The target is a DUF3006 domain-containing protein from a Gemmatimonadota bacterium: MKILREGDRGCALAPERGRVEIVYEYRTVELERPKATVSNVLVGVDTETGEVLAVPAQSTPKLKAAREAKKRR

The starting binder is a nanobody, numbered sequentially along its chain: DVQLVESGGGLVQAGGSLRVSCAASGRTLSDYAIGWFRQAPGKEREFVAAISWSSGSTYYADSVKGRFTISRDSAKNTVYLQMNSLKPEDTAVYYCAAEFQVRGAVGVEEEAYYYWGQGTQVTVSS

Computed backbone of the complex, before any changes:
Amino acid sequence: MKILREGDRGCALAPERGRVEIVYEYRTVELERPKATVSNVLVGVDTETGEVLAVPAQSTPKLKAAREAKKRR
Amino acid sequence: DVQLVESGGGLVQAGGSLRVSCAASGRTLSDYAIGWFRQAPGKEREFVAAISWSSGSTYYADSVKGRFTISRDSAKNTVYLQMNSLKPEDTAVYYCAAEFQVRGAVGVEEEAYYYWGQGTQVTVSS
């Protein structure tokens, strides 16, 4: 598995816009159900809108852990 | 904790149809988009289609749009890829994969997908 770094580029498919270019940046991610805020997450960001569109596999363990921690409440 | 197991691959003639299945197990499948990638000999693995588990939204690579349909059966925790009008260039190992989804978009590169199945071979003869 390739290690992604801030500034790397990729692609995503967005529901209304189809294929869009993304850039990987560190962002704070807000999860729903239950709500959780996770800082310093490398994510794929739409280069035109600035929206977080994708989560690289290397960030999945951090988000998964945050989700599981909140379910214990 | 997600495990993915593909099935349904085989040999089919050009113009024919085949459905492959991805049985998913694990907690919190609703956090994921489940997708299909394929890899032909000597080529890189490429995105085929994905479906958001929670919303049911579907996404397709241009090369398969109109010919392939992705769907899910939530009762069976299974994702299907119905492949119609098959061509020899569709020959590949088809992999099921899962991506943690935070918005209504999906990544089209393998680096976005954390969980992977072992693959199922689809061969389209001329």

The site combines target strands (Gly10 to Ala14), a loop (Val52 to Pro56) and a helical face (Ala57 to Lys71). The binder's CDR3 makes most of the contacts, pairing its backbone with target Cys11, Leu13 and Ala57. Binder Phe47 and Tyr59 rest against target Leu13, while binder Asp1 and Asp31 form salt bridges with target Lys64 and Arg67, respectively. Every structure and outcome here is computed, and none is measured.

## Design 1: Arg103Lys

Arg103Lys leaves predicted affinity about unchanged. In CDR3, arginine only grazes target Val52, and lysine is similarly loose beside Val52 and Glu51. Elsewhere, binder Thr28 gains contact with target Lys71. Neither long, positive side chain appears to find a firm partner, and the starting binder remains the current lead.

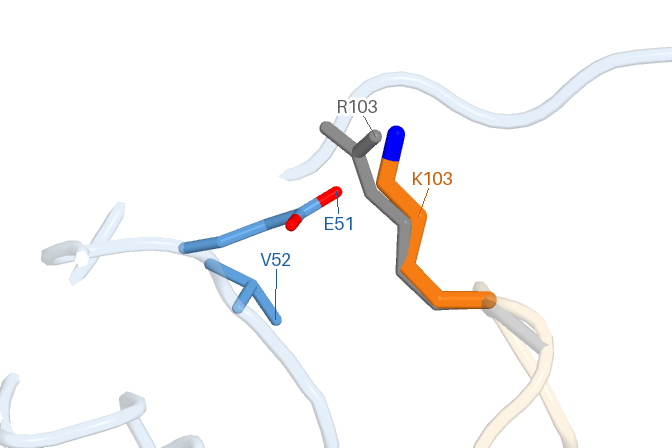
Arg103Lys near target Glu51 and Val52, with the old side chain gray, the new one orange and target residues blue. Here and below, any dashes link polar atoms that lie close in one sampled model; the text goes by what most predictions agree on, which may be fewer bonds.

## Design 2: Tyr59Trp

Tyr59Trp presumably makes the binder inferior to the current lead. This CDR2 tyrosine lies against target Leu13 and Pro15. Tryptophan keeps Leu13 and hydrogen-bonds to its backbone, but gives up Pro15, while binder Val108 loses its backbone bond to target Cys11 and its contact with Ala12. The larger ring may unsettle the neighboring CDR3, and tyrosine stays.

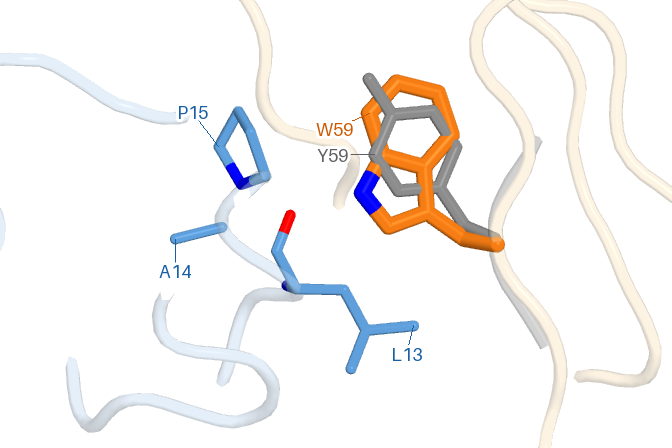
Tyr59Trp beside target Leu13, Ala14 and Pro15.

## Design 3: Arg103Ser

With Arg103Ser, the modelled hold on the target is tighter. Where arginine merely brushes target Val52, serine sits against Leu53 and hydrogen-bonds to its backbone. A hydroxyl on a short side chain can probably make this bond with little loss of flexibility. This design becomes the current lead.

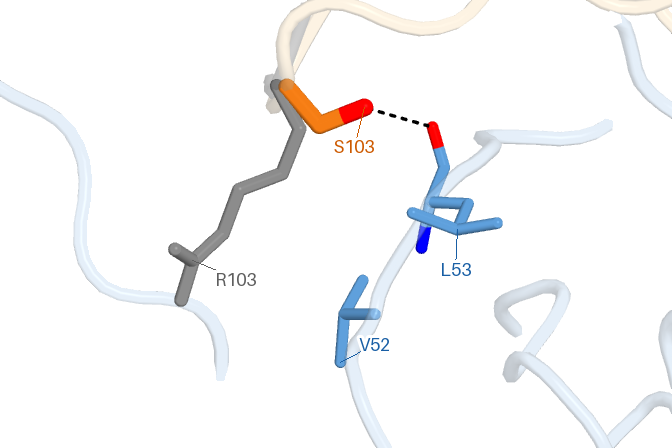
Arg103Ser beside target Val52 and Leu53.

## Design 4: Ala112Phe

In predicted binding, Ala112Phe is an improvement over the current lead. The CDR3 alanine hardly reaches target Val55, Pro56 and Ala57, whereas phenylalanine settles against Ile22, Tyr24, Ala54 and Val55. Binder Val102 also gains contact with target Ala54. A larger hydrophobic group plausibly covers nonpolar surface that alanine leaves open, and the edit is carried forward alongside Ser103.

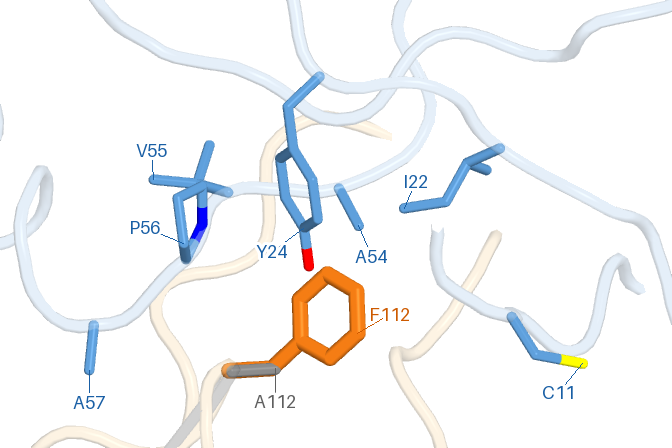
Ala112Phe among target Ile22, Tyr24, Ala54 and Val55.

## Design 5: Phe112Leu

The binder bearing Phe112Leu is expected to engage the target about as tightly as the current lead does. Leucine exchanges the ring's contacts for target Pro56. Binder Val108 loses its backbone bond to target Cys11 and its contact with Ala12, and binder Glu109 parts from Cys11. The contacts do not explain why these losses cost so little, though hydrophobic bulk may matter more here than aromaticity. Phe112 is retained.

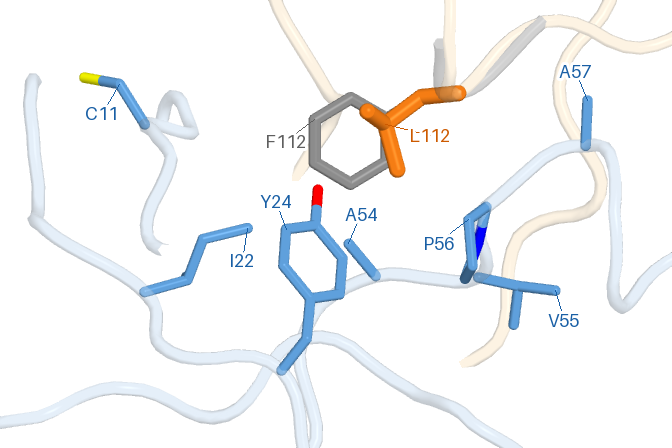
Phe112Leu near target Ile22, Tyr24 and Pro56.

## Design 6: Ser30Asp + Glu99Gln + Phe100Trp

Ser30Asp + Glu99Gln + Phe100Trp raises predicted affinity. In CDR1, Ser30 has no stable partner, but aspartate lies against target Arg33 and bonds to it through the binder backbone. Neighboring Asp31 adds a salt bridge to that arginine. In CDR3, position 99 stays at the margin, near target Ala54. Trp100 keeps phenylalanine's contacts with target Leu31 and Leu63, and trades Thr60 for Val55, Lys64 and Arg67.

Both an acid near arginine and a broader ring against the helix make chemical sense, but their contributions cannot be separated. All three edits enter the current lead.

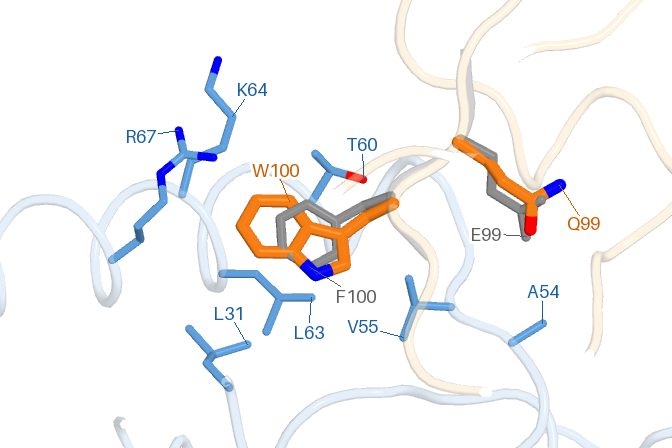
Phe100Trp and Glu99Gln with target Leu31, Ala54, Val55, Leu63, Lys64 and Arg67.

## Design 7: Asp30Ser + Val108Met + Glu111Arg

Asp30Ser + Val108Met + Glu111Arg likely makes a weaker binder than the current lead. Ser30 still hydrogen-bonds to target Arg33. Met108 reaches target Arg19 but loses valine's backbone pairing with Cys11, and binder Glu109 comes away from target Gly10 and Cys11. Arg111 keeps its contacts with target Leu4 and Ala57 and adds a bond to the Arg9 backbone. Loosening along the strand or the shift toward positive charge could be responsible, and none of the edits is kept.

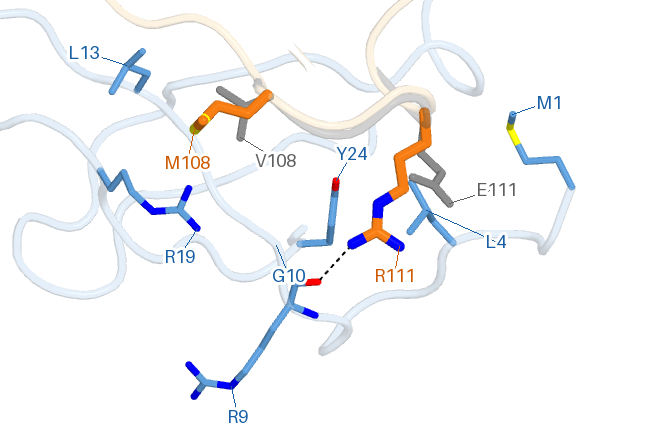
Glu111Arg and Val108Met near target Leu4, Arg9, Leu13 and Arg19.

## Design 8: Asp31Glu

With Asp31Glu, the computed grip is neither appreciably tighter nor looser. Aspartate bridges target Arg33 and Arg67, while the longer glutamate pairs only with Arg33. Keeping a negative charge in this basic region may be enough. The current lead keeps Asp31.

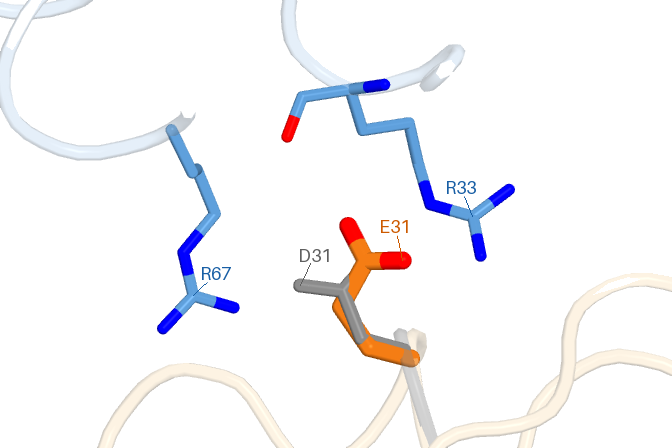
Asp31Glu with target Arg33 and Arg67.

## Design 9: Ser54His + Gly107Trp + Glu109Ile

In predicted binding, Ser54His + Gly107Trp + Glu109Ile is a large step backward. In CDR2, histidine loses serine's faint contact with target Arg33. Trp107 presses on target Ala12, Leu53 and Ala54, in a spot where glycine makes little contact. Ile109 gives up glutamate's contacts with target Gly10 and Cys11, including the hydrogen bond. Binder Asp30, Phe47 and Ala105 also lose packing, which suggests that the binder is displaced, although no single edit can be blamed. The current lead stands.

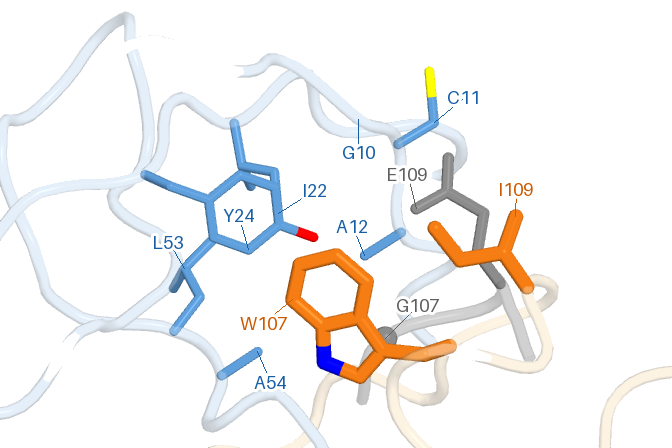
Gly107Trp and Glu109Ile near target Gly10, Cys11, Ala12, Leu53 and Ala54.

## Design 10: Tyr114Phe

The binder bearing Tyr114Phe is modelled to bind about as tightly as the current lead. Either CDR3 ring lies against target Ala57, Thr60 and Pro61, so the hydroxyl appears dispensable on this part of the helix. Tyr114 remains.

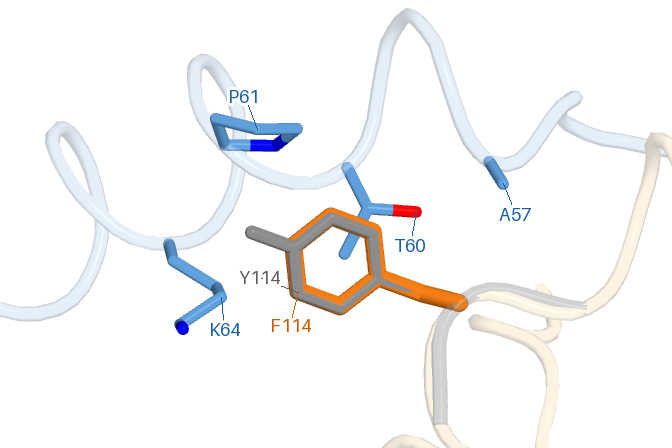
Tyr114Phe against target Ala57, Thr60 and Pro61.

## Design 11: Thr28Phe + Ser103Ala + Gly107Phe

Thr28Phe + Ser103Ala + Gly107Phe sharply lowers predicted affinity. In CDR1, Phe28 adds target Lys71 to threonine's contact with Arg67. Ala103 lacks the hydroxyl that bonds to target Leu53, and Phe107 pushes against target Ala12, Ala14, Leu53 and Ala54. Binder Tyr115 gains packing on target Lys64, but binder Asp30, Phe47 and Trp100 lose it at target Arg33, Leu13 and Arg67, respectively. The missing bond and crowding at 107 are both plausible causes, and the edits are dropped.

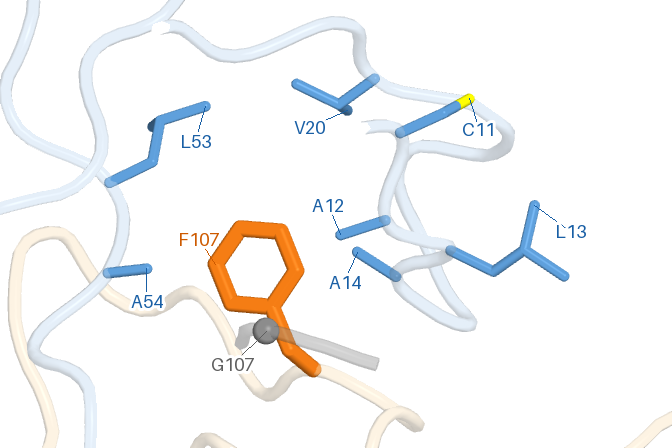
Gly107Phe among target Ala12, Ala14, Leu53 and Ala54.

## Design 12: Gly107Pro

Gly107Pro presumably leaves the binder weaker than the current lead. Glycine skims target Cys11, Ala12 and Ala54. Proline rests on Ala54, while binder Asp30 loses its packing against target Arg33. Position 107 lies between two residues that pair with the target backbone, and may need glycine's small size or conformational freedom. That would also fit the designs containing Trp107 and Phe107. Glycine stays.

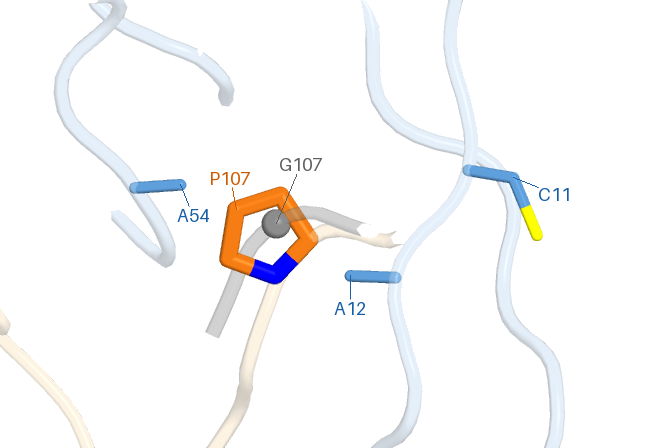
Gly107Pro beside target Cys11, Ala12 and Ala54.

## Design 13: Thr28Arg + Val102Gly + Tyr114Trp

With Thr28Arg + Val102Gly + Tyr114Trp, the predicted hold is much looser. Position 28 moves from target Arg67 to Arg33, placing like charges together, and binder Asp30 loses its backbone bond to Arg33. Gly102 gives up valine's packing against target Ala54 and Val55, while Trp114 keeps the same partners as tyrosine. Repulsion and lost hydrophobic contact may both contribute. The current lead is unchanged.

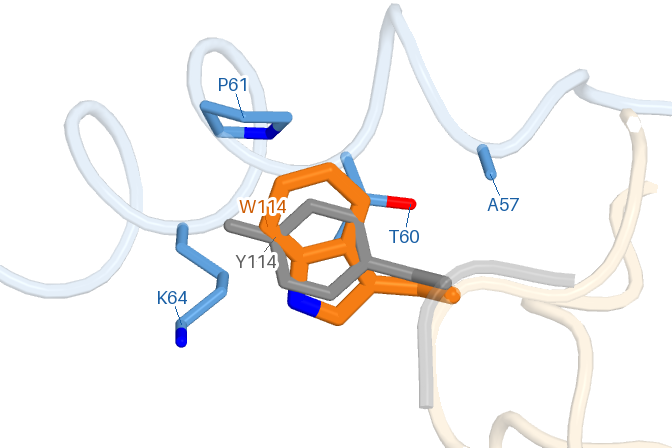
Tyr114Trp against target Ala57, Thr60 and Pro61.

## Design 14: Val106Ile

In computed binding, Val106Ile is neither a clear gain nor a clear loss. Both residues pair backbone to backbone with target Leu13, an interaction that an extra side-chain carbon probably does little to alter. Val106 is retained.

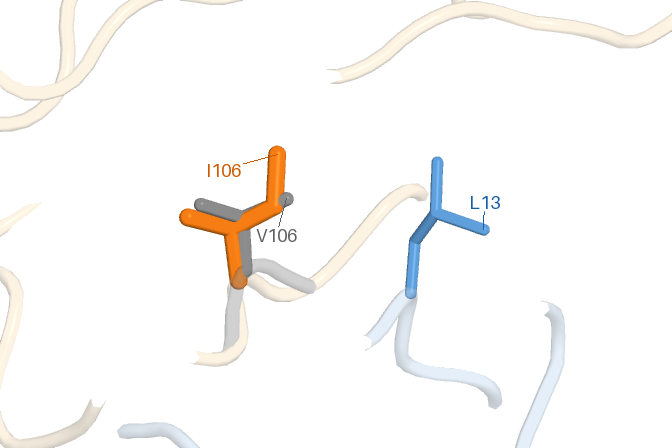
Val106Ile beside target Leu13.

## Design 15: Val102Ile

The binder bearing Val102Ile is expected to hold the target about as firmly as the current lead does. Isoleucine preserves valine's contacts with target Ala54 and Val55 and extends to Val52. Either branched side chain seems to cover this nonpolar stretch adequately, and valine stays.

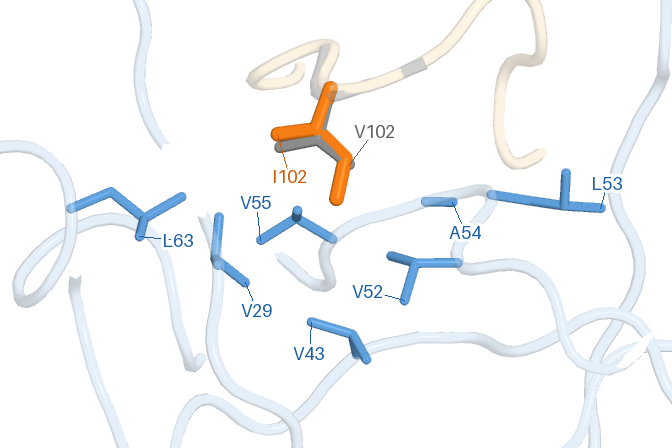
Val102Ile against target Val52, Ala54 and Val55.

## Design 16: Ser103Leu

Ser103Leu lowers predicted affinity. Leucine cannot make serine's hydrogen bond to the backbone of target Leu53 and only brushes Val52, much as arginine and lysine do. Binder Val102 also loses contact with target Ala54. The position appears to reward a short polar group over bulk, and Ser103 remains.

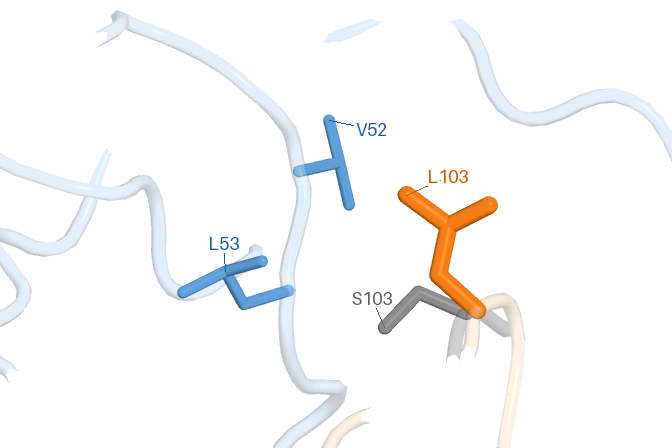
Ser103Leu beside target Val52 and Leu53.

## Design 17: Asp31Tyr + Phe112Trp + Tyr114His

Asp31Tyr + Phe112Trp + Tyr114His presumably makes the binder far inferior to the current lead. Tyr31 replaces the salt bridges to target Arg33 and Arg67 with packing and a bond to the Arg33 backbone, while binder Asp30 loses its own bond to that arginine. Trp112 adds target Gly44 and Pro56 to phenylalanine's partners. His114 keeps tyrosine's contacts and bonds to the backbone of target Ala57, and binder Val106 gains packing on target Leu13. The lost charge pairing may outweigh these additions, but crowding at 112 or the more polar ring at 114 could also matter. The edits are not adopted.

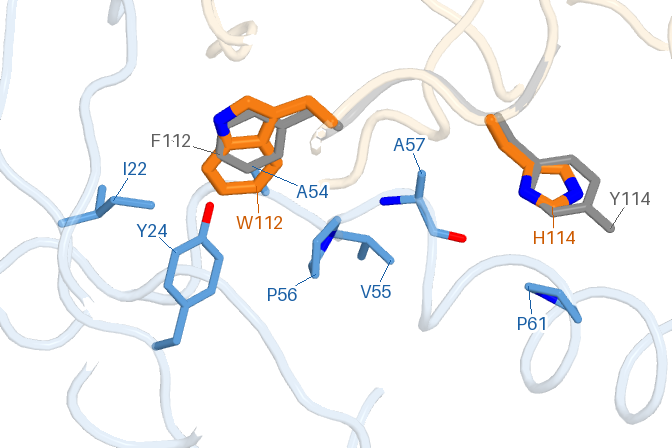
Phe112Trp and Tyr114His near target Ile22, Tyr24, Pro56, Ala57 and Pro61.

## The resulting binder

The best design overall is Design 6, which carries Ser30Asp + Glu99Gln + Phe100Trp + Arg103Ser + Ala112Phe. It is predicted to bind far better than the starting nanobody, with a confidently modelled interface.

Its sequence is: DVQLVESGGGLVQAGGSLRVSCAASGRTLDDYAIGWFRQAPGKEREFVAAISWSSGSTYYADSVKGRFTISRDSAKNTVYLQMNSLKPEDTAVYYCAAQWQVSGAVGVEEEFYYYWGQGTQVTVSS

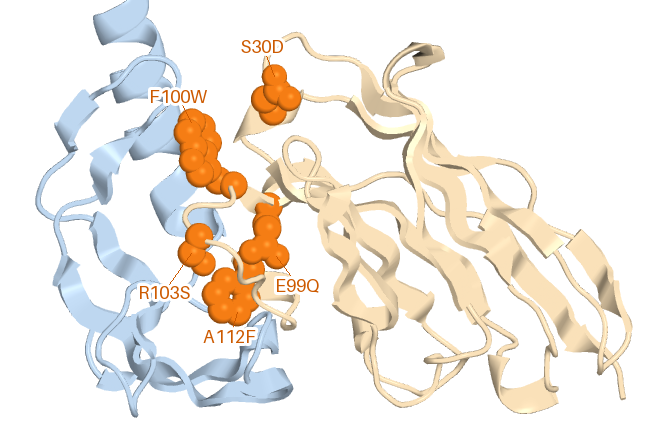
The final complex, with the target pale blue, the binder pale orange and side chains that differ from the start as orange spheres.

## What this target wants

The predictions favor a CDR3 that follows the target backbone, with binder Val106, Val108 and Glu111 paired to target Leu13, Cys11 and Ala57, and glycine at 107. The clearest single gains come from serine at 103, bonded to the target's Leu53 backbone, and phenylalanine at 112, where leucine does about as well. Valine or isoleucine suits binder position 102, and tyrosine or phenylalanine suits 114.

The target's basic patch at Arg33 and Arg67 appears to prefer an acid at binder position 31. Binder Asp30 and Trp100 are favored too, though only as a set with Gln99.

The predictions argue against tryptophan at 59, leucine at 103 and proline at 107. Combined edits also cast doubt on large rings at 107, glycine at 102, positive charge near target Arg33 and changes that detach binder residues 108 and 109 from the strand. Added contacts alone are a poor guide, since several designs gain them while losing predicted affinity.